# Editing a nanobody against a bacterial MmcQ-like protein

The surface this nanobody covers on its target, a bacterial MmcQ-like protein, is built from helices and neighboring loops, with acidic and polar side chains set among hydrophobic ones. All structures and binding outcomes here are computed predictions, not measurements.

Target sequence: MTKRQLINYCLEHYDCILDYPFDEVTAVMKLTANQKMFALIAERNESVYINLKCNPDEALILRDQFGCITEGYHMNKKHWNTVIQDGDVPFELVQTMMDNSYDLVKPKMKK

Starting nanobody: EVQLVESGGGLVQAGGSLRLSCVASGIIIRLNVMAWYRQPPGNERDWVATIIGERTSYADSVKGRFTVSRDNAKNTLYLQMNSLEPEDTATYYCWDYKNKIWGQGTLVTVSS

The predicted pose of the binder on its target:
Amino acid sequence: MTKRQLINYCLEHYDCILDYPFDEVTAVMKLTANQKMFALIAERNESVYINLKCNPDEALILRDQFGCITEGYHMNKKHWNTVIQDGDVPFELVQTMMDNSYDLVKPKMKK
Amino acid sequence: EVQLVESGGGLVQAGGSLRLSCVASGIIIRLNVMAWYRQPPGNERDWVATIIGERTSYADSVKGRFTVSRDNAKNTLYLQMNSLEPEDTATYYCWDYKNKIWGQGTLVTVSS
Repeated sequence: MTKRQLINYCLEHYDCILDYPFDEVTAVMKLTANQKMFALIAERNESVYINLKCNPDEALILRDQFGCITEGYHMNKKHWNTVIQDGDVPFELVQTMMDNSYDLVKPKMKK
Repeated sequence: EVQLVESGGGLVQAGGSLRLSCVASGIIIRLNVMAWYRQPPGNERDWVATIIGERTSYADSVKGRFTVSRDNAKNTLYLQMNSLEPEDTATYYCWDYKNKIWGQGTLVTVSS
């Protein structure tokens, strides 16, 4: 998945907006309801990565099983993972992690 | 060494329900990222659902109808399928992301 594809997926599947609060290239997906970040999408060393919020216990399971899933770059390492889009993780797992991050960040007014 | 064995498939009428099971050996399901996939006749495998710890996620086509659960004591993953439709006809597979292991599959046929 490219950076554009990840951004487009988020805009299509979540009630969110795209912002560039740090620089011109680091995409931040924010919930419309509370303006909180649930995803950060950027490039490093010719690879696209996405930072996603995760419960600490589930983050440890993911990091243990996938070399492309690490502690979040420049974020709270207990609650954020970095997923490197180098082809080792199927998109379905990235979808699961995006759903989880969105749920963790959204207000507790779920139906 | 790692083995996944699916069961519970069969013939069911539209609107019916089935529960699929995936018994694992050589891994501990609770400590792994597990998923269900399905392969409709003549088509590629499609993602159905994933479970990580206590979190589940579903493909749009099955949300609200299918539920993944786990019995840690039996080391077994389940897929509860409700309100089945003919389009749900497929061979259903359990998947272990870490070891990249499929089970043999279990056939579900939904008739009109």

Numbering runs sequentially along each chain, not by an antibody scheme. Every replacement is in the binder, and each step is made on, and compared with, the best design so far.

## Step 1: R30V and S57K

Problem: Does the R30V/S57K variant retain, exceed or fall short of the starting design's predicted binding?

Solution: It falls short. In CDR1, R30 only grazes target I61, while S57 in CDR2 rests against target T96 and hydrogen-bonds to D99. The variant cannot be placed reliably on the target, so neither replacement can be singled out.

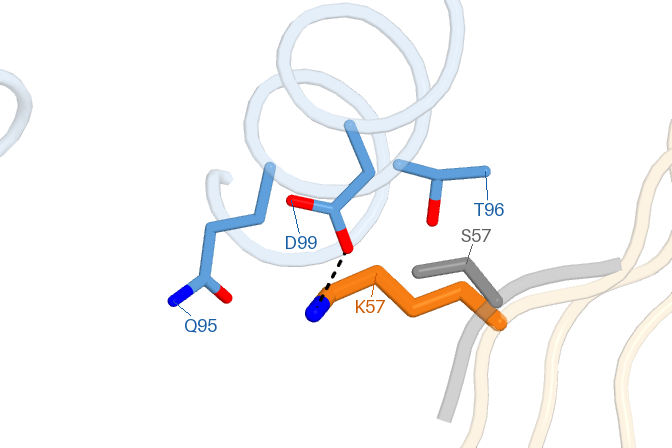
S57K beside target Q95, T96 and D99, with the old side chain gray, the new one orange and target residues blue. Each close-up shows one of several predicted models, with close polar atoms joined by dashes; the description keeps to bonds found in a majority of the models.

## Step 2: N32Y and E54A

Problem: Do N32Y and E54A improve predicted binding?

Solution: No, it is neither better nor worse. Tyrosine only brushes target Q65, where N32 sits snugly. Position 54 bonds to target E58 through its backbone, which alanine preserves. Contacts appear elsewhere, including a salt bridge from binder K100 to target D88, but bring no net gain.

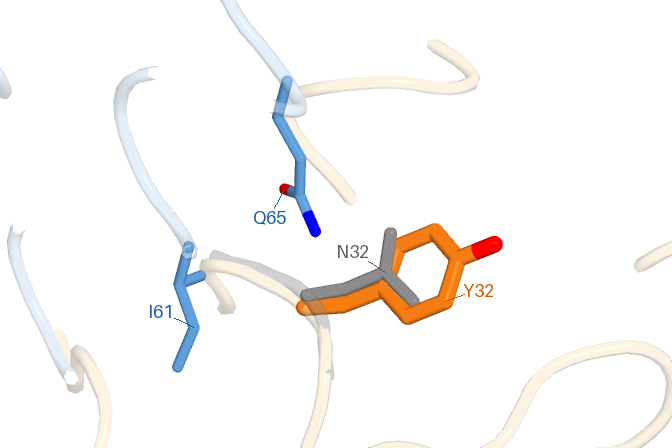
N32Y with target I61 and Q65.

## Step 3: V33F and I52V

Problem: Should we expect the V33F/I52V variant to bind worse?

Solution: Yes, it is predicted to be worse. V33 makes a backbone hydrogen bond to target Q65 and touches F66, while I52 lies against target E58, L62 and T96. Phenylalanine may crowd its site, or valine may leave a gap, but there is no trustworthy model of the variant's complex to check.

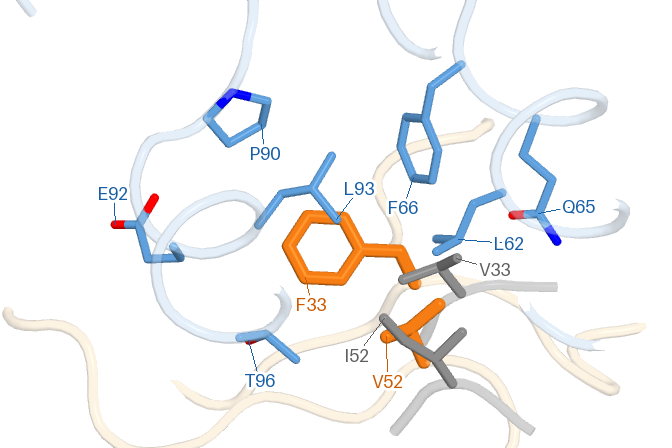
V33F and I52V amid target residues including L62, Q65, F66 and T96.

## Step 4: N32S

Problem: Does N32S leave predicted binding intact?

Solution: Yes, essentially untouched. The smaller serine trades close contact with target Q65 for light touches on I61 and Q65. Binder R55 gains a backbone hydrogen bond to target E58, while binder K98 loses its salt bridge to target D64. The starting design stays.

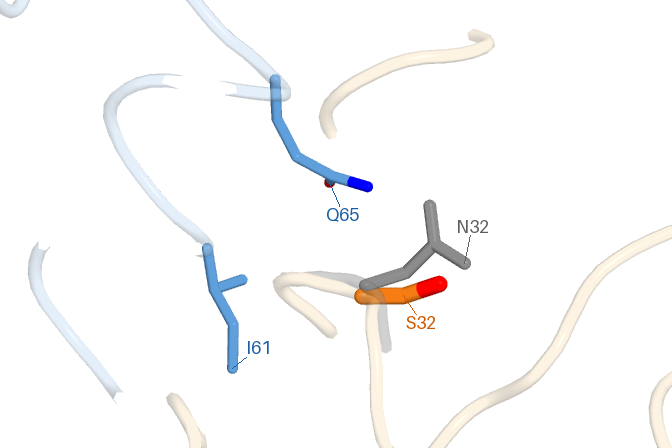
N32S with target I61 and Q65.

## Step 5: T50M and Y58R

Problem: Is it true that the T50M/Y58R variant is predicted to bind more poorly?

Solution: No, it is predicted to bind more strongly, and both replacements carry forward. In CDR2, T50 reaches only target T96, whereas M50 also reaches E92 and L93. Its long, flexible, nonpolar side chain plausibly fills space along that helix. R58 merely skims target Q95, and Y58 has no lasting contact.

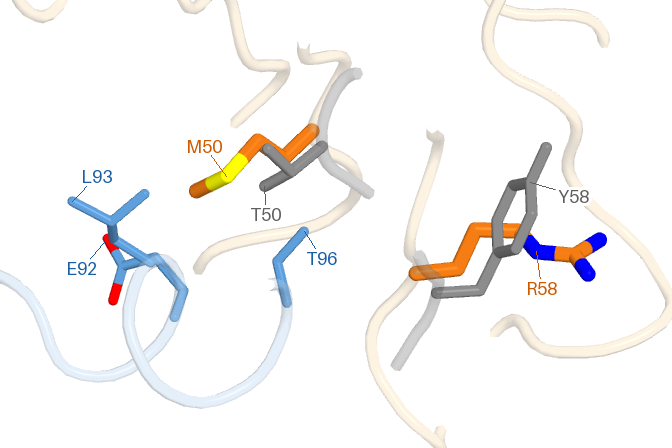
T50M and Y58R with target E92, L93 and T96.

## Step 6: S57N

Problem: Does S57N match, exceed or fall short of the best design so far?

Solution: It exceeds it in predicted binding and is kept. In the current model, S57 touches and hydrogen-bonds to target T96. Asparagine does the same and also bonds to target D99, probably because its longer amide can span both partners.

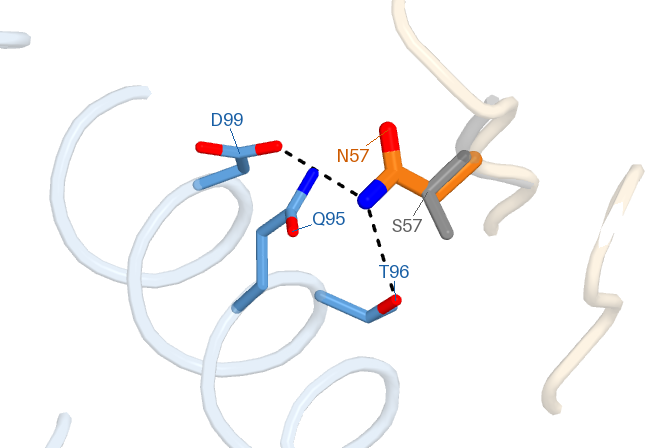
S57N with target Q95, T96 and D99.

## Step 7: Y97F

Problem: Is Y97F an improvement in modeled binding?

Solution: No, it comes out level, and tyrosine stays. Either ring at this CDR3 position leans on target F66 and P90, suggesting that the ring matters more than the hydroxyl.

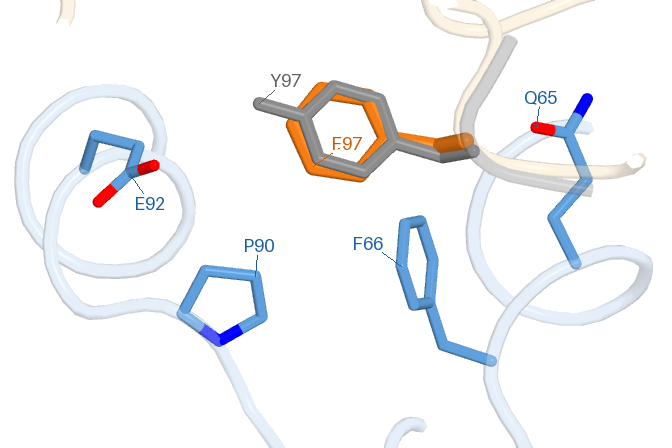
Y97F with target Q65, F66, P90 and E92.

## Step 8: N57T and R58Y

Problem: Should the N57T/R58Y variant bind worse than the best design so far?

Solution: Yes, predicted binding drops. Threonine keeps the contacts with target T96 but loses the bond to D99, consistent with a shorter reach. Binder E54 also loses its backbone bond to target E58. Neither residue at 58 holds a steady contact, so position 57 is the likelier cause, though it is not isolated.

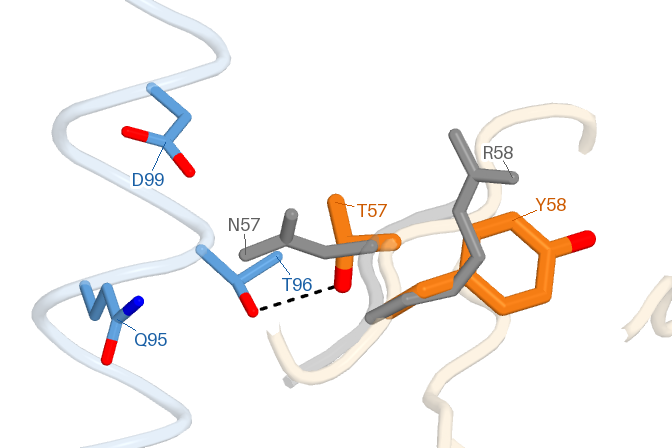
N57T and R58Y with target Q95, T96 and D99.

## Step 9: M50V and G53N

Problem: Do M50V and G53N leave predicted binding intact?

Solution: No, they impair it. Valine keeps target T96 but gives up E92 and L93. N53 settles against target E58 and I61, which glycine hardly reaches, while binder N32 and E54 lose contacts. The losses apparently outweigh the gain.

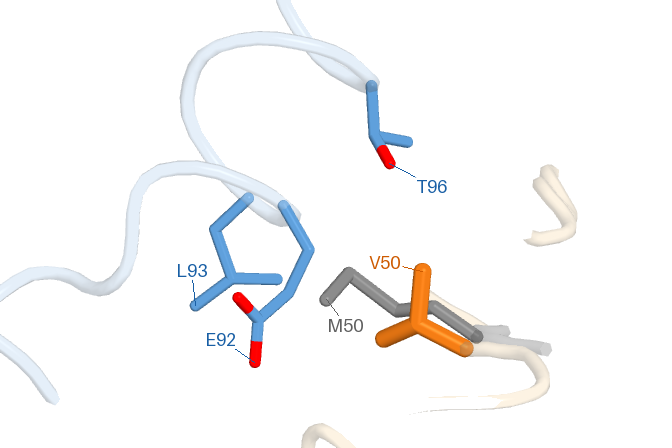
M50V with target E92, L93 and T96.

## Step 10: M50T

Problem: Would a colleague be justified in expecting M50T to bind more poorly?

Solution: Yes, predicted binding is far worse. Threonine retreats from target E92 and L93, leaving only T96. This lone replacement isolates the value of M50 and suggests that short, branched side chains cannot fill the site.

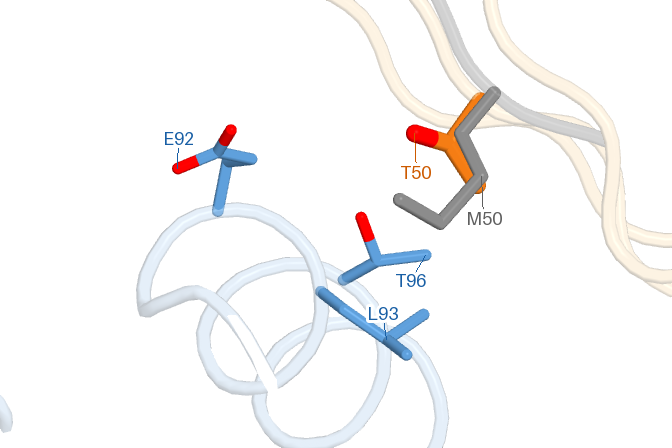
M50T with target E92, L93 and T96.

## Step 11: N32H and V33T

Problem: Does the N32H/V33T variant retain, exceed or fall short of the current predicted binding?

Solution: It falls short. Histidine loosens position 32's contact with target Q65. T33 keeps the backbone bond to Q65 and adds another hydrogen bond, but loses valine's packing against target Q65 and F66. Since position 32 tolerates other changes, that lost packing is the likelier explanation.

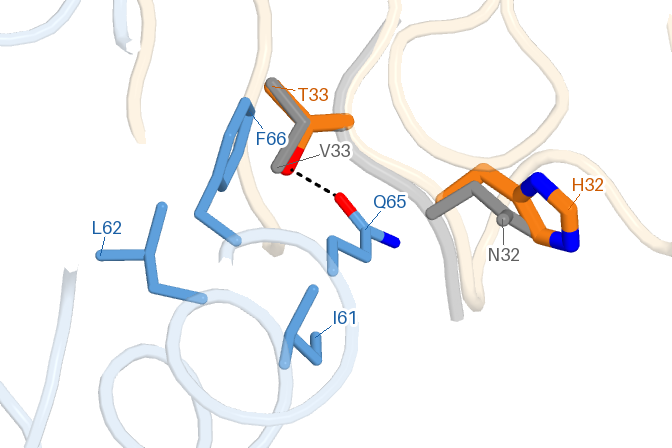
N32H and V33T with target I61, L62, Q65 and F66.

## Step 12: L31N and G53Q

Problem: Do L31N and G53Q improve predicted binding?

Solution: Yes, and both carry forward. Position 31 keeps its backbone bond to target Q65. Q53 rests on target I61, which glycine only grazes, perhaps covering that hydrophobic side chain. Elsewhere, binder R55 gains a salt bridge to target E58 and binder Y37 nestles against target E92, while binder N32, V33 and E54 shed contacts. Neither replacement can claim the credit alone.

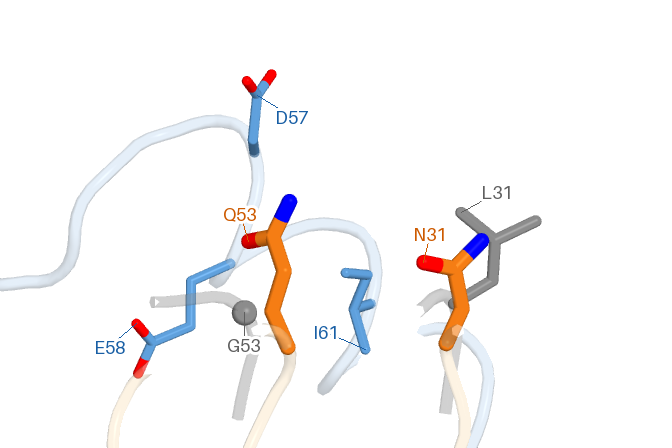
L31N and G53Q with target D57, E58 and I61.

## Step 13: I29L and K100R

Problem: Should we expect weaker binding from I29L with K100R?

Solution: Yes, the prediction is worse. Neither position steadily touches the target before or after, and binder Q53 and R55 even gain packing against target E58. The contacts do not explain this result.

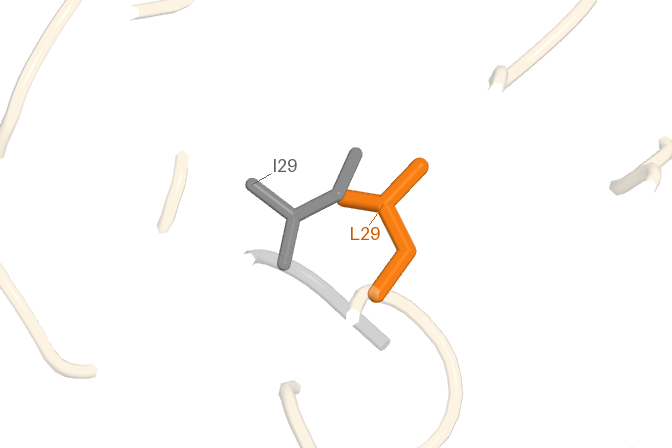
I29L, with no target residue close enough to draw.

## Step 14: K100R

Problem: Does K100R alone leave predicted binding intact?

Solution: Yes, essentially unchanged, and lysine stays. Both side chains are positive, and neither engages the target steadily. That points to I29L as the source of the previous drop.

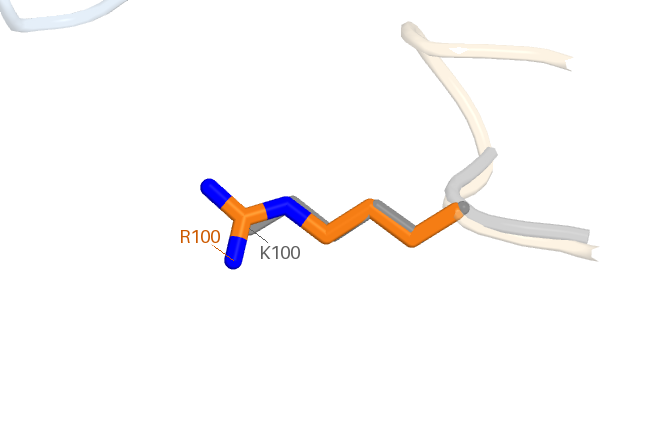
K100R, with no target residue close enough to draw.

## Step 15: I29L and Y97F

Problem: Is it true that the I29L/Y97F variant is expected to bind more poorly?

Solution: Yes, it is. F97 keeps target F66 and P90 but lacks the hydrogen bond that Y97 now makes to target E92. Position 29 still has no stable contact, so any effect of leucine is probably indirect, perhaps through the shape of CDR1.

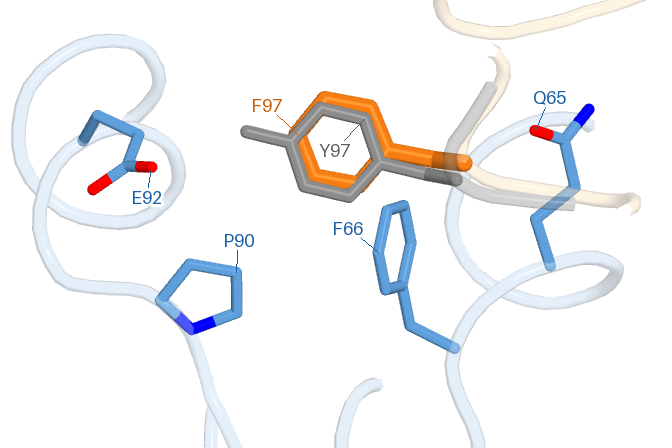
Y97F with target Q65, F66, P90 and E92.

## Step 16: Y97F

Problem: Does Y97F alone retain, exceed or fall short of the current predicted binding?

Solution: It retains it, but is not adopted. The ring still meets target F66 and P90, and losing the bond to E92 has no evident cost. This again implicates I29L.

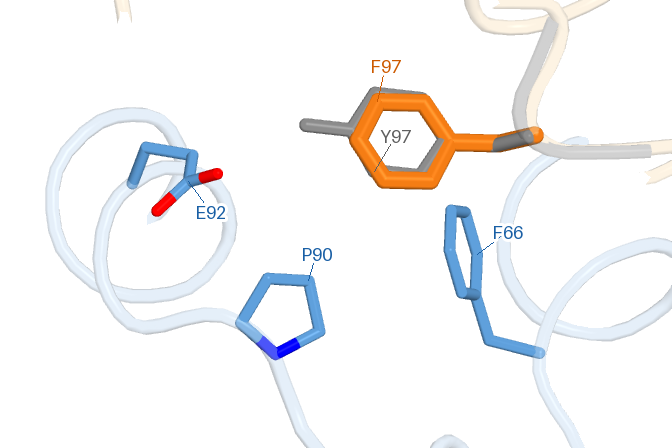
Y97F with target F66, P90 and E92.

## Step 17: Y97F and K100R

Problem: Do Y97F and K100R together improve predicted binding?

Solution: No, it is neither better nor worse, and neither is kept. F97 holds target F66 and P90 without the E92 bond, and position 100 remains unengaged.

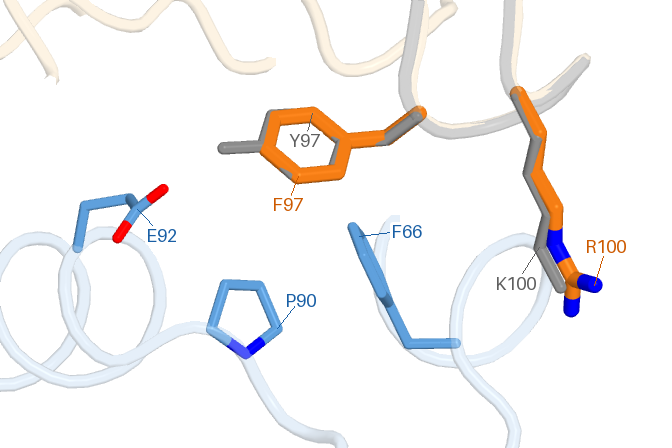
Y97F and K100R with target F66, P90 and E92.

## The resulting design

The best design overall carries L31N, T50M, G53Q, S57N and Y58R. It is predicted to bind far better than the start, with moderate confidence in the modeled interface.

Final sequence: EVQLVESGGGLVQAGGSLRLSCVASGIIIRNNVMAWYRQPPGNERDWVAMIIQERTNRADSVKGRFTVSRDNAKNTLYLQMNSLEPEDTATYYCWDYKNKIWGQGTLVTVSS

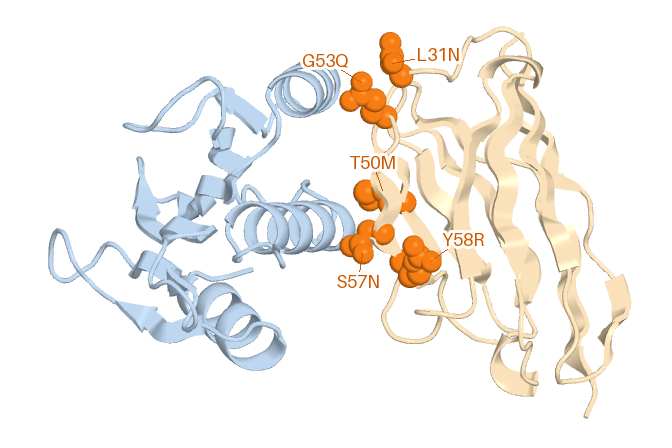
The whole final complex, with the target pale blue, the binder pale orange and side chains that differ from the start as orange spheres.

## What this target wants

The predictions favor reach in CDR2. The clearest preferences are a long, nonpolar methionine at 50, against target E92, L93 and T96, and an asparagine at 57 that bonds to target T96 and D99. Binder Q53, lying on target I61, is favored together with N31. Nearby, binder I52 covers target E58 and L62, and binder R55 pairs with target E58 and N100.

Outside CDR2, the models favor a small hydrophobic valine at 33 beside target F66, and an aromatic ring at 97, with or without a hydroxyl, against target F66 and P90. The backbone at binder positions 31 and 33 holds target Q65, while framework Y37 and W47 meet target E92. Binder positions 32 and 100 tolerate some change.

The predictions argue against short, branched residues at 50 and against leucine at 29, despite its lack of steady target contact. Lysine or threonine at 57, phenylalanine or threonine at 33, and valine at 30 or 52 also deserve caution, though each appears only alongside another replacement.